The starting design is a 66-residue helical minibinder directed at a YtkA-like domain-containing protein from Myxococcota. All structures and binding effects described here are predictions, and none has been measured.

Target sequence: MTRITAALFALALAAPLAACTEAEDTDFRDVSEFVDGMGVASDSGAFRVVLSSTDGDLGVGQNDLIVRVGMHDPTDPDAEGRGIPGADIDIDAWMPGAEVSMQSELAVEYLGDGAYAVDNVVLTDEGVWNFDMVITKGSMVETVTLAFDIDELDYR

Starting design: PPPPPEEPLTEAEREALREMYRRQIARAEKAGISRAEVVEDFRELYGDYYNHIEENRRFFEELFSE

Two of the binder's helices lie against a site made of loops and strands. Along helix 1, E13 and L17 touch target P74, M20 covers target G45, A46 and H72, and R23, Q24 and R27 make polar contacts around target D43, S44 and E142. On helix 2, D41 hydrogen-bonds to target S139, while L45, Y46, Y49 and Y50 spread over target M71, H72, P74, R82, I84 and M140. Each variant is compared with the current lead, the best design up to that point. Mutations are always in the binder, and target residues are marked as such.

## Variant 1: D41W

D41W is computed to be unfavorable. The aspartate in helix 2 hydrogen-bonds to both the backbone and side chain of target S139 and rests against target M140. With tryptophan, the binder cannot be placed reliably. A bulky indole probably fits poorly where a small carboxylate anchors a loop.

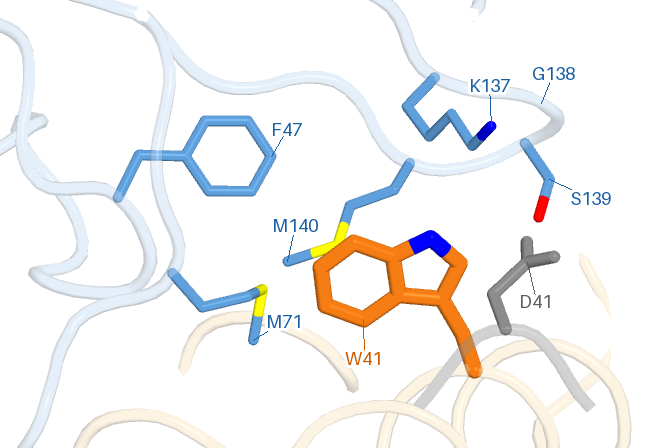
D41W near target S139 and M140, with the old side chain in gray, the new one in orange and target residues in blue. The close-ups each come from a single predicted structure, whose polar contacts are dashed; the discussion ignores those that don't recur across predictions.

## Variant 2: E37N

The change E37N is computed to be unfavorable. E37, in helix 2, only grazes target S139, yet the shorter, neutral asparagine leaves the binding mode uncertain. So faint a contact does not explain the result.

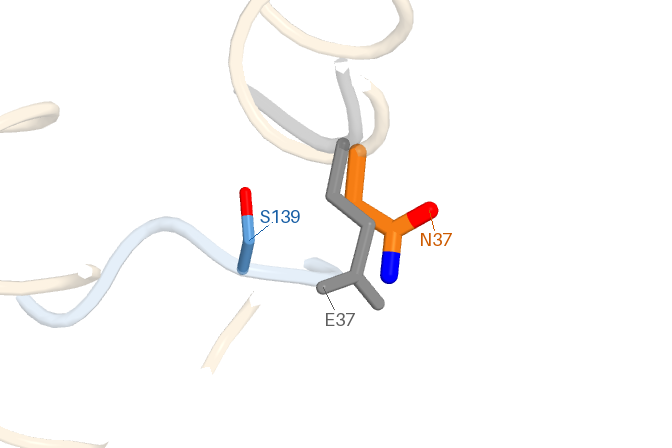
E37N beside target S139.

## Variant 3: M20N

In helix 1, M20N is computed to be unfavorable. Methionine lies across target G45, A46 and H72, and the asparagine variant has no dependable docked arrangement. Glycine and alanine offer a shallow surface that likely suits a nonpolar side chain better than an amide, which needs hydrogen-bonding partners when buried.

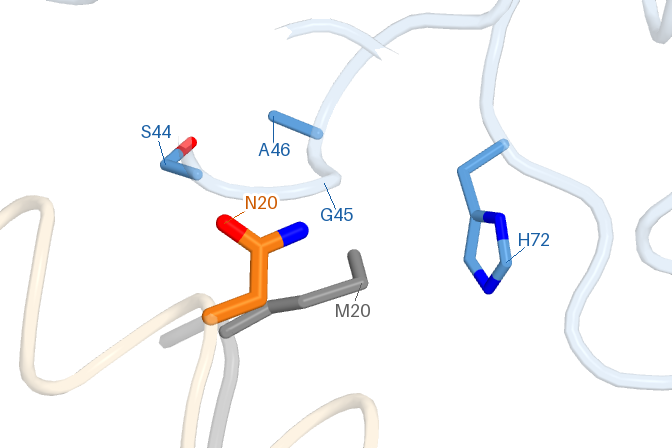
M20N with target G45, A46 and H72.

## Variant 4: Y46I

Y46I is computed to be about neutral. The helix 2 tyrosine hydrogen-bonds to the backbone of target A46 and H72 and leans on target M71 and H72. Isoleucine keeps only the M71 contact. Binder L45 also reaches target M71, while binder D41 loses touch with target M140. Nonpolar contact appears able to make up for the lost hydrogen bonds.

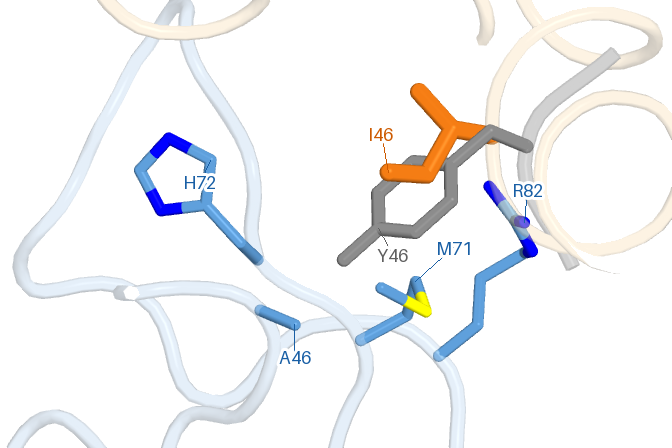
Y46I among target A46, M71 and H72.

## Variant 5: L9I+D41E

Together, L9I+D41E are computed to be strongly unfavorable. L9, in the loop before helix 1, merely brushes target P74 and T75, whereas D41 bonds to target S139. The double mutant has no well-defined placement. Glutamate's extra methylene could push the carboxylate out of register, but the effect cannot be assigned to either mutation.

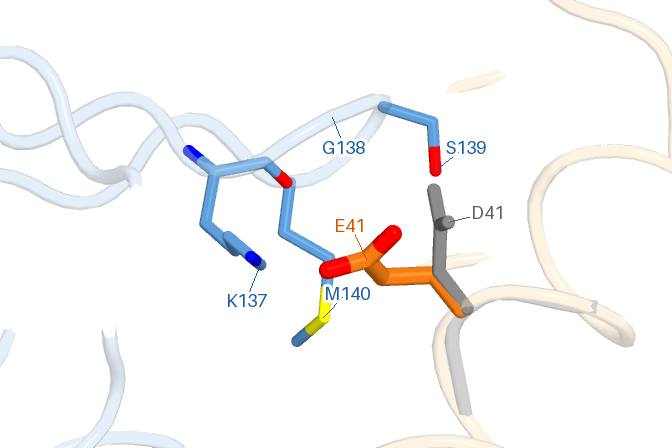
D41E near target S139 and M140, with the variant laid onto the earlier design's pose.

## Variant 6: Y46H

Y46H is computed to be unfavorable. The tyrosine's contacts with target A46, M71 and H72 give way to an uncertain complex. Since isoleucine is tolerated, losing the hydroxyl is unlikely to be the whole reason. The more polar imidazole may be a poor partner for target M71.

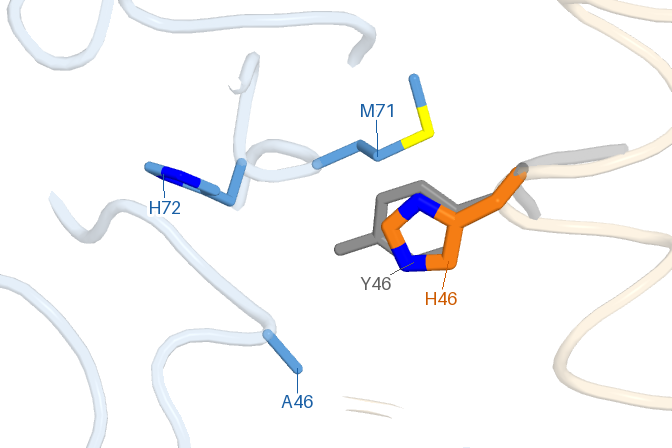
Y46H with target A46, M71 and H72.

## Variant 7: L9M

On its own, L9M is computed to be unfavorable. The loop leucine has only marginal contact with target P74 and T75, but with methionine the prediction no longer settles on a binding mode. The contacts offer no clear cause.

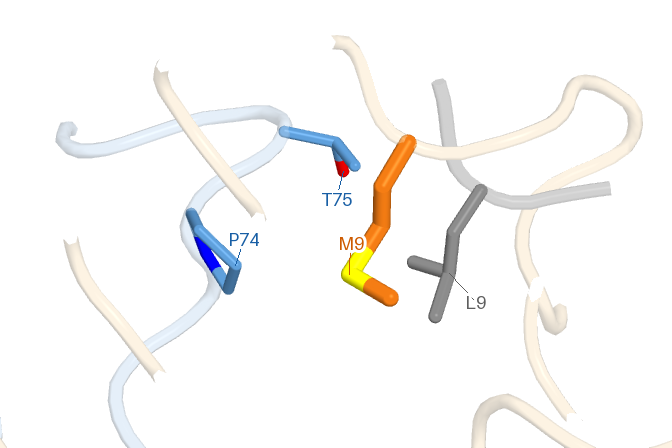
L9M near target P74 and T75.

## Variant 8: Y49Q

The substitution Y49Q is computed to be unfavorable. Y49, in helix 2, lies against target R82, and the glutamine variant cannot be docked with confidence. An aromatic ring gives arginine a broad face to rest on, which a flexible amide may not replace.

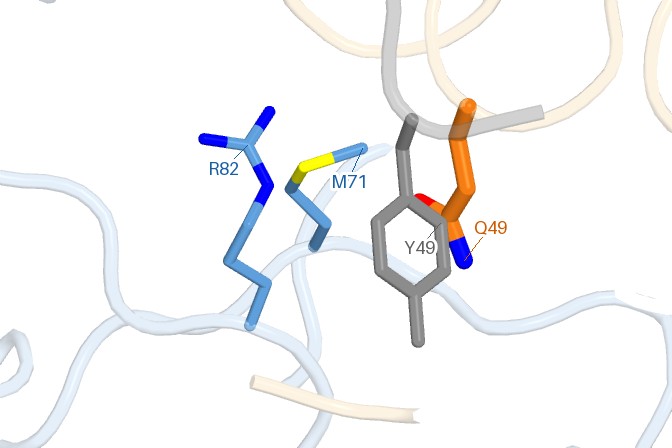
Y49Q beside target M71 and R82.

## Variant 9: R27K

R27K is computed to be strongly favorable and becomes the current lead. Like the arginine it replaces in helix 1, lysine forms salt bridges with target D43 and E142 and hydrogen-bonds to the backbone of target V141. The unchanged contacts do not account for the gain, although the compact ammonium group may fit between these partners more easily than a wide guanidinium.

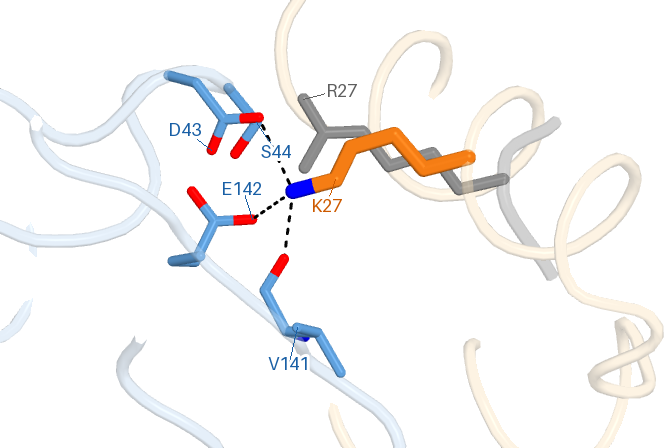
R27K with target D43, V141 and E142.

## Variant 10: A16E+L17I

The helix 1 pair A16E+L17I is computed to be favorable, and both mutations join R27K in the current lead. A16 has no persistent target contact, but glutamate reaches far enough to hydrogen-bond to target H72 and lie against target P74. I17 keeps the leucine's contact with that proline.

Elsewhere, binder P5 meets target T75, I33 meets target S139 and L45 meets target M71, while binder Y50 leaves target P74. The new hydrogen bond is a plausible source of the gain, but this variant does not separate the two mutations.

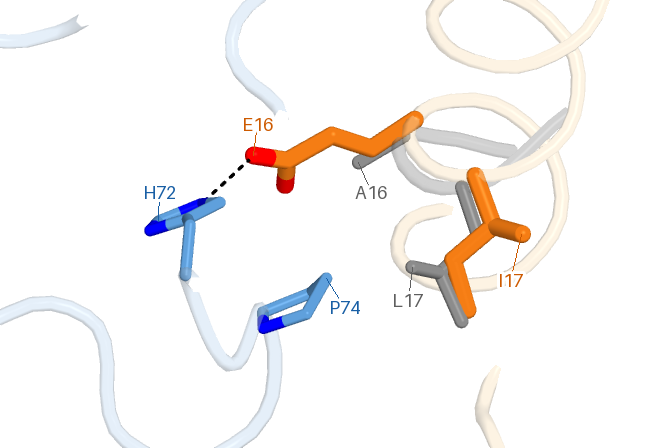
A16E+L17I against target H72 and P74.

## Variant 11: E16M

E16M is computed to be strongly unfavorable. Methionine still touches target P74 but loses the hydrogen bond to target H72, and binder Y50 moves from target M71 to P74. Because the two side chains have similar reach, the result suggests that the carboxylate matters and that filling the space is not enough.

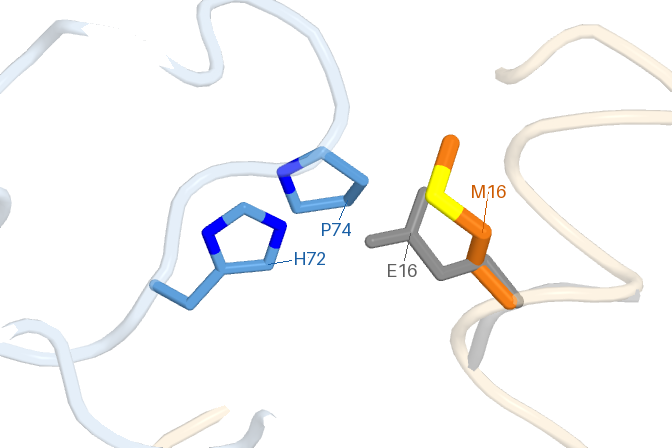
E16M next to target H72 and P74.

## Variant 12: L45V

Shortening a helix 2 side chain with L45V is computed to make little difference. Valine keeps the contacts with target M71 and M140 and the main-chain hydrogen bond to target R82, but no longer reaches target I84. Binder E44 gains a salt bridge with target K137, which may offset that loss. The current lead retains leucine.

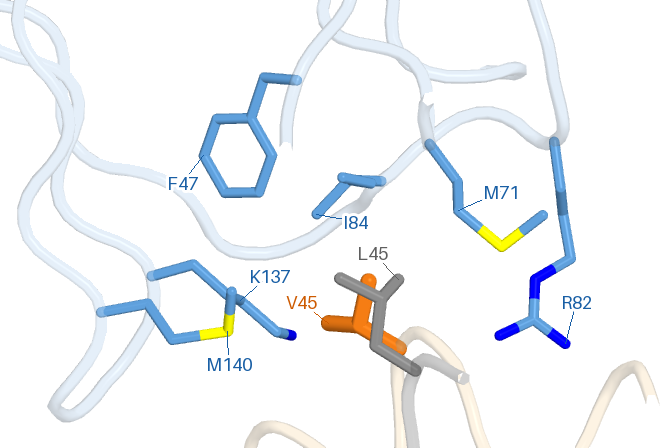
L45V among target M71, R82, I84 and M140.

## Variant 13: Q24K

Q24K is computed to be strongly unfavorable. The helix 1 glutamine hydrogen-bonds to target S44 and E142 and touches target M140, whereas the lysine variant has no reliable position on the target. An amide can both donate and accept hydrogen bonds. Lysine only donates, and it would put another positive charge beside binder K27, so the nearby acid may not be enough to accommodate it.

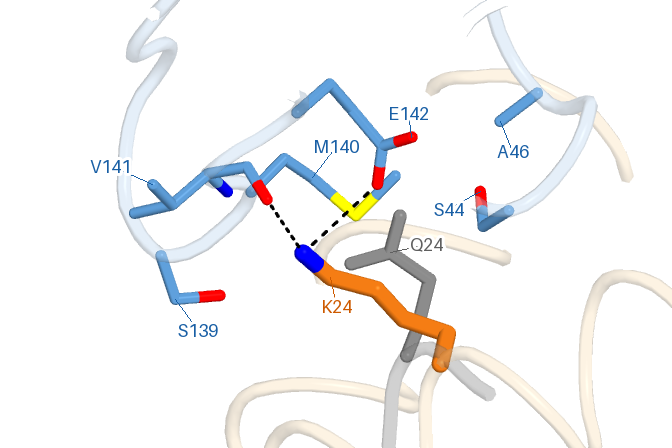
Q24K with target S44, M140 and E142.

## Variant 14: Y46N+Y49E

The combination Y46N+Y49E is computed to be strongly unfavorable. In the current lead, both tyrosines lie on target M71, and Y46 also touches target A46 and bonds to the backbone of target A46 and H72. N46 only skims target M71 and R82, while E49 trades M71 for a salt bridge with target R82.

Binder E16 shifts its nonpolar contact from target P74 to H72, and binder P5 and I33 lose their contacts. The mutations cannot be judged separately, but the new ion pair apparently fails to repay the uncovering of M71.

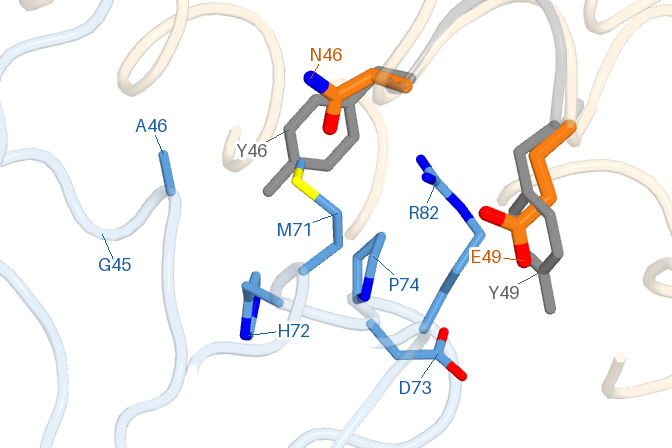
Y46N+Y49E near target A46, M71, H72 and R82.

## Variant 15: R23Y+Y49Q

R23Y+Y49Q is computed to be strongly unfavorable. R23, in helix 1, rests on target S44 and bonds to its backbone. Tyrosine instead hydrogen-bonds to target D43 and touches both residues, while Q49 keeps a contact with target M71.

Binder E16 gains contact with target H72, but binder P5, Y46 and Y50 lose their side contacts with target T75, A46 and M71, respectively. Y49Q alone is unfavorable in the starting design and may contribute here, leaving the effect of R23Y unresolved.

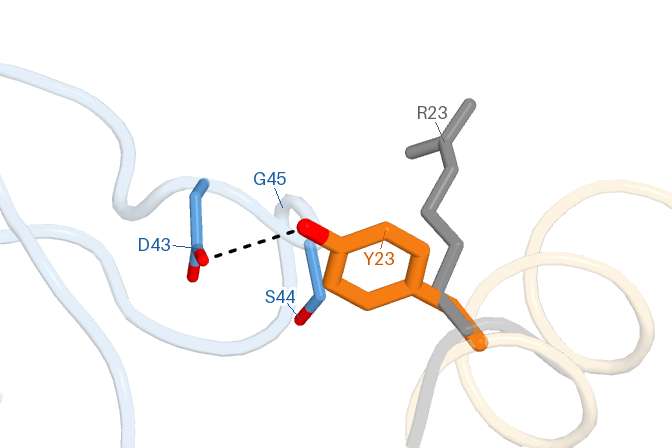
R23Y beside target D43 and S44.

## Variant 16: M20I

M20I is computed to be favorable and is carried into the current lead. Isoleucine covers target G45 and A46 just as methionine does, so no new contact explains the gain. A less flexible, branched side chain may sit on this shallow patch at a lower entropic cost. The asparagine result also fits a preference for nonpolar chemistry here.

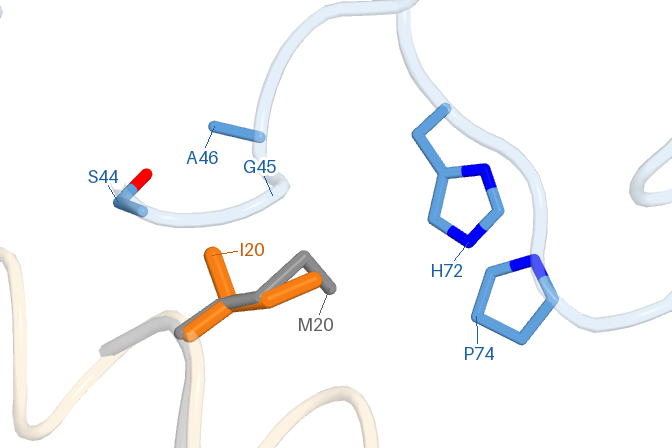
M20I over target G45 and A46.

## Variant 17: F64Y

In helix 3, F64Y is computed to be essentially neutral and is not kept. Neither ring has lasting contact with the target, although binder Y46 picks up a contact with target H72. The added hydroxyl seems too remote to matter.

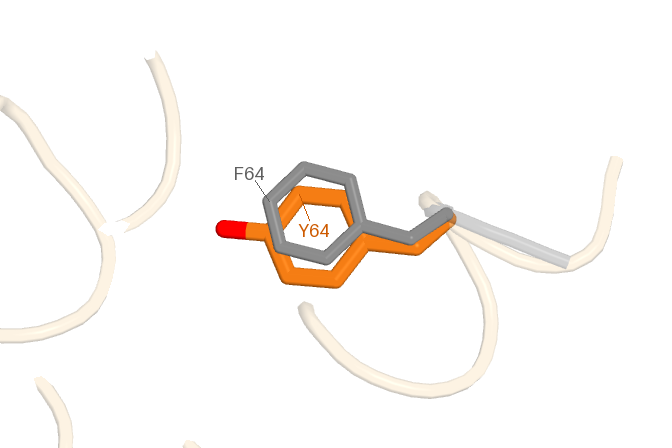
F64Y, with no target residue close enough to be drawn.

## Variant 18: R23K

R23K is computed to leave binding about the same, so arginine stays. Lysine still lies against target S44 but gives up the hydrogen bond to its backbone. That bond appears dispensable when a long, positive side chain remains.

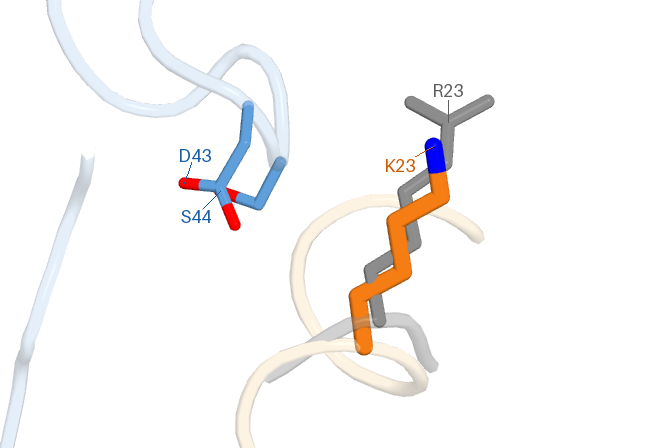
R23K near target D43 and S44.

## Variant 19: Y46M

The mutation Y46M is computed to be roughly neutral and is not adopted. Methionine retains the contact with target M71 but loses the contact with target A46 and the bonds to the backbone of target A46 and H72. Binder E16 shifts its nonpolar contact from target P74 to H72, Y49 gains target R82 and Y50 gains target P74. Binder E44 loses its main-chain bond to target R82, and L45 leaves target I84.

Isoleucine and methionine are thus tolerated at this position, while the histidine and asparagine variants fare worse. This pattern suggests that nonpolar cover for target M71 is the main requirement.

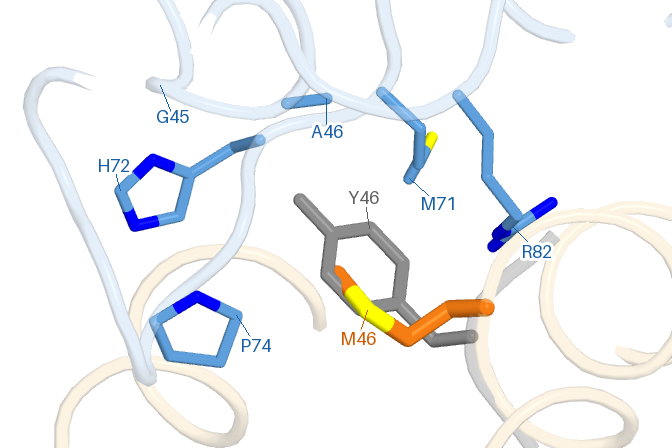
Y46M among target A46, M71, H72 and R82.

## What the predictions favor

The best design overall carries A16E+L17I+M20I+R27K. It is computed to be much more favorable than the starting design, and its interface is predicted with confidence.

Final design: PPPPPEEPLTEAEREEIREIYRRQIAKAEKAGISRAEVVEDFRELYGDYYNHIEENRRFFEELFSE

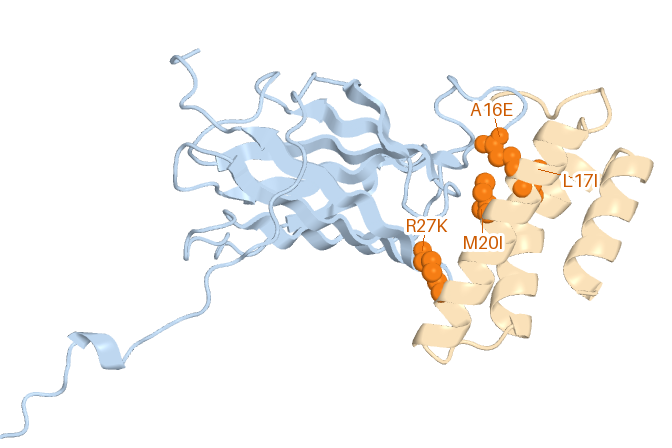
The whole final complex, with the target in pale blue, the binder in pale orange and the side chains that differ from the start as orange spheres.

On helix 1, the predictions favor lysine at position 27 to bridge target D43 and E142, and glutamine at 24 to hydrogen-bond to target S44 and E142. Position 20 suits a branched nonpolar side chain over target G45 and A46. Glutamate at 16 supplies a hydrogen bond to target H72, alongside isoleucine at 17 on target P74, though the latter is never tested alone. Position 23 accepts arginine or lysine.

On helix 2, they favor aspartate at 41 against target S139 and a hydrophobic cluster around target M71: leucine or valine at 45, tyrosine, isoleucine or methionine at 46, and tyrosine at 49.

The predictions argue against bulk at 41, lysine at 24, methionine at 16, and smaller polar replacements at 20, 46 or 49. Even the lightly engaged L9 and E37 are sensitive in the starting design. Added polar contacts are not expected to help when they come at the cost of covering the target's hydrophobic surface.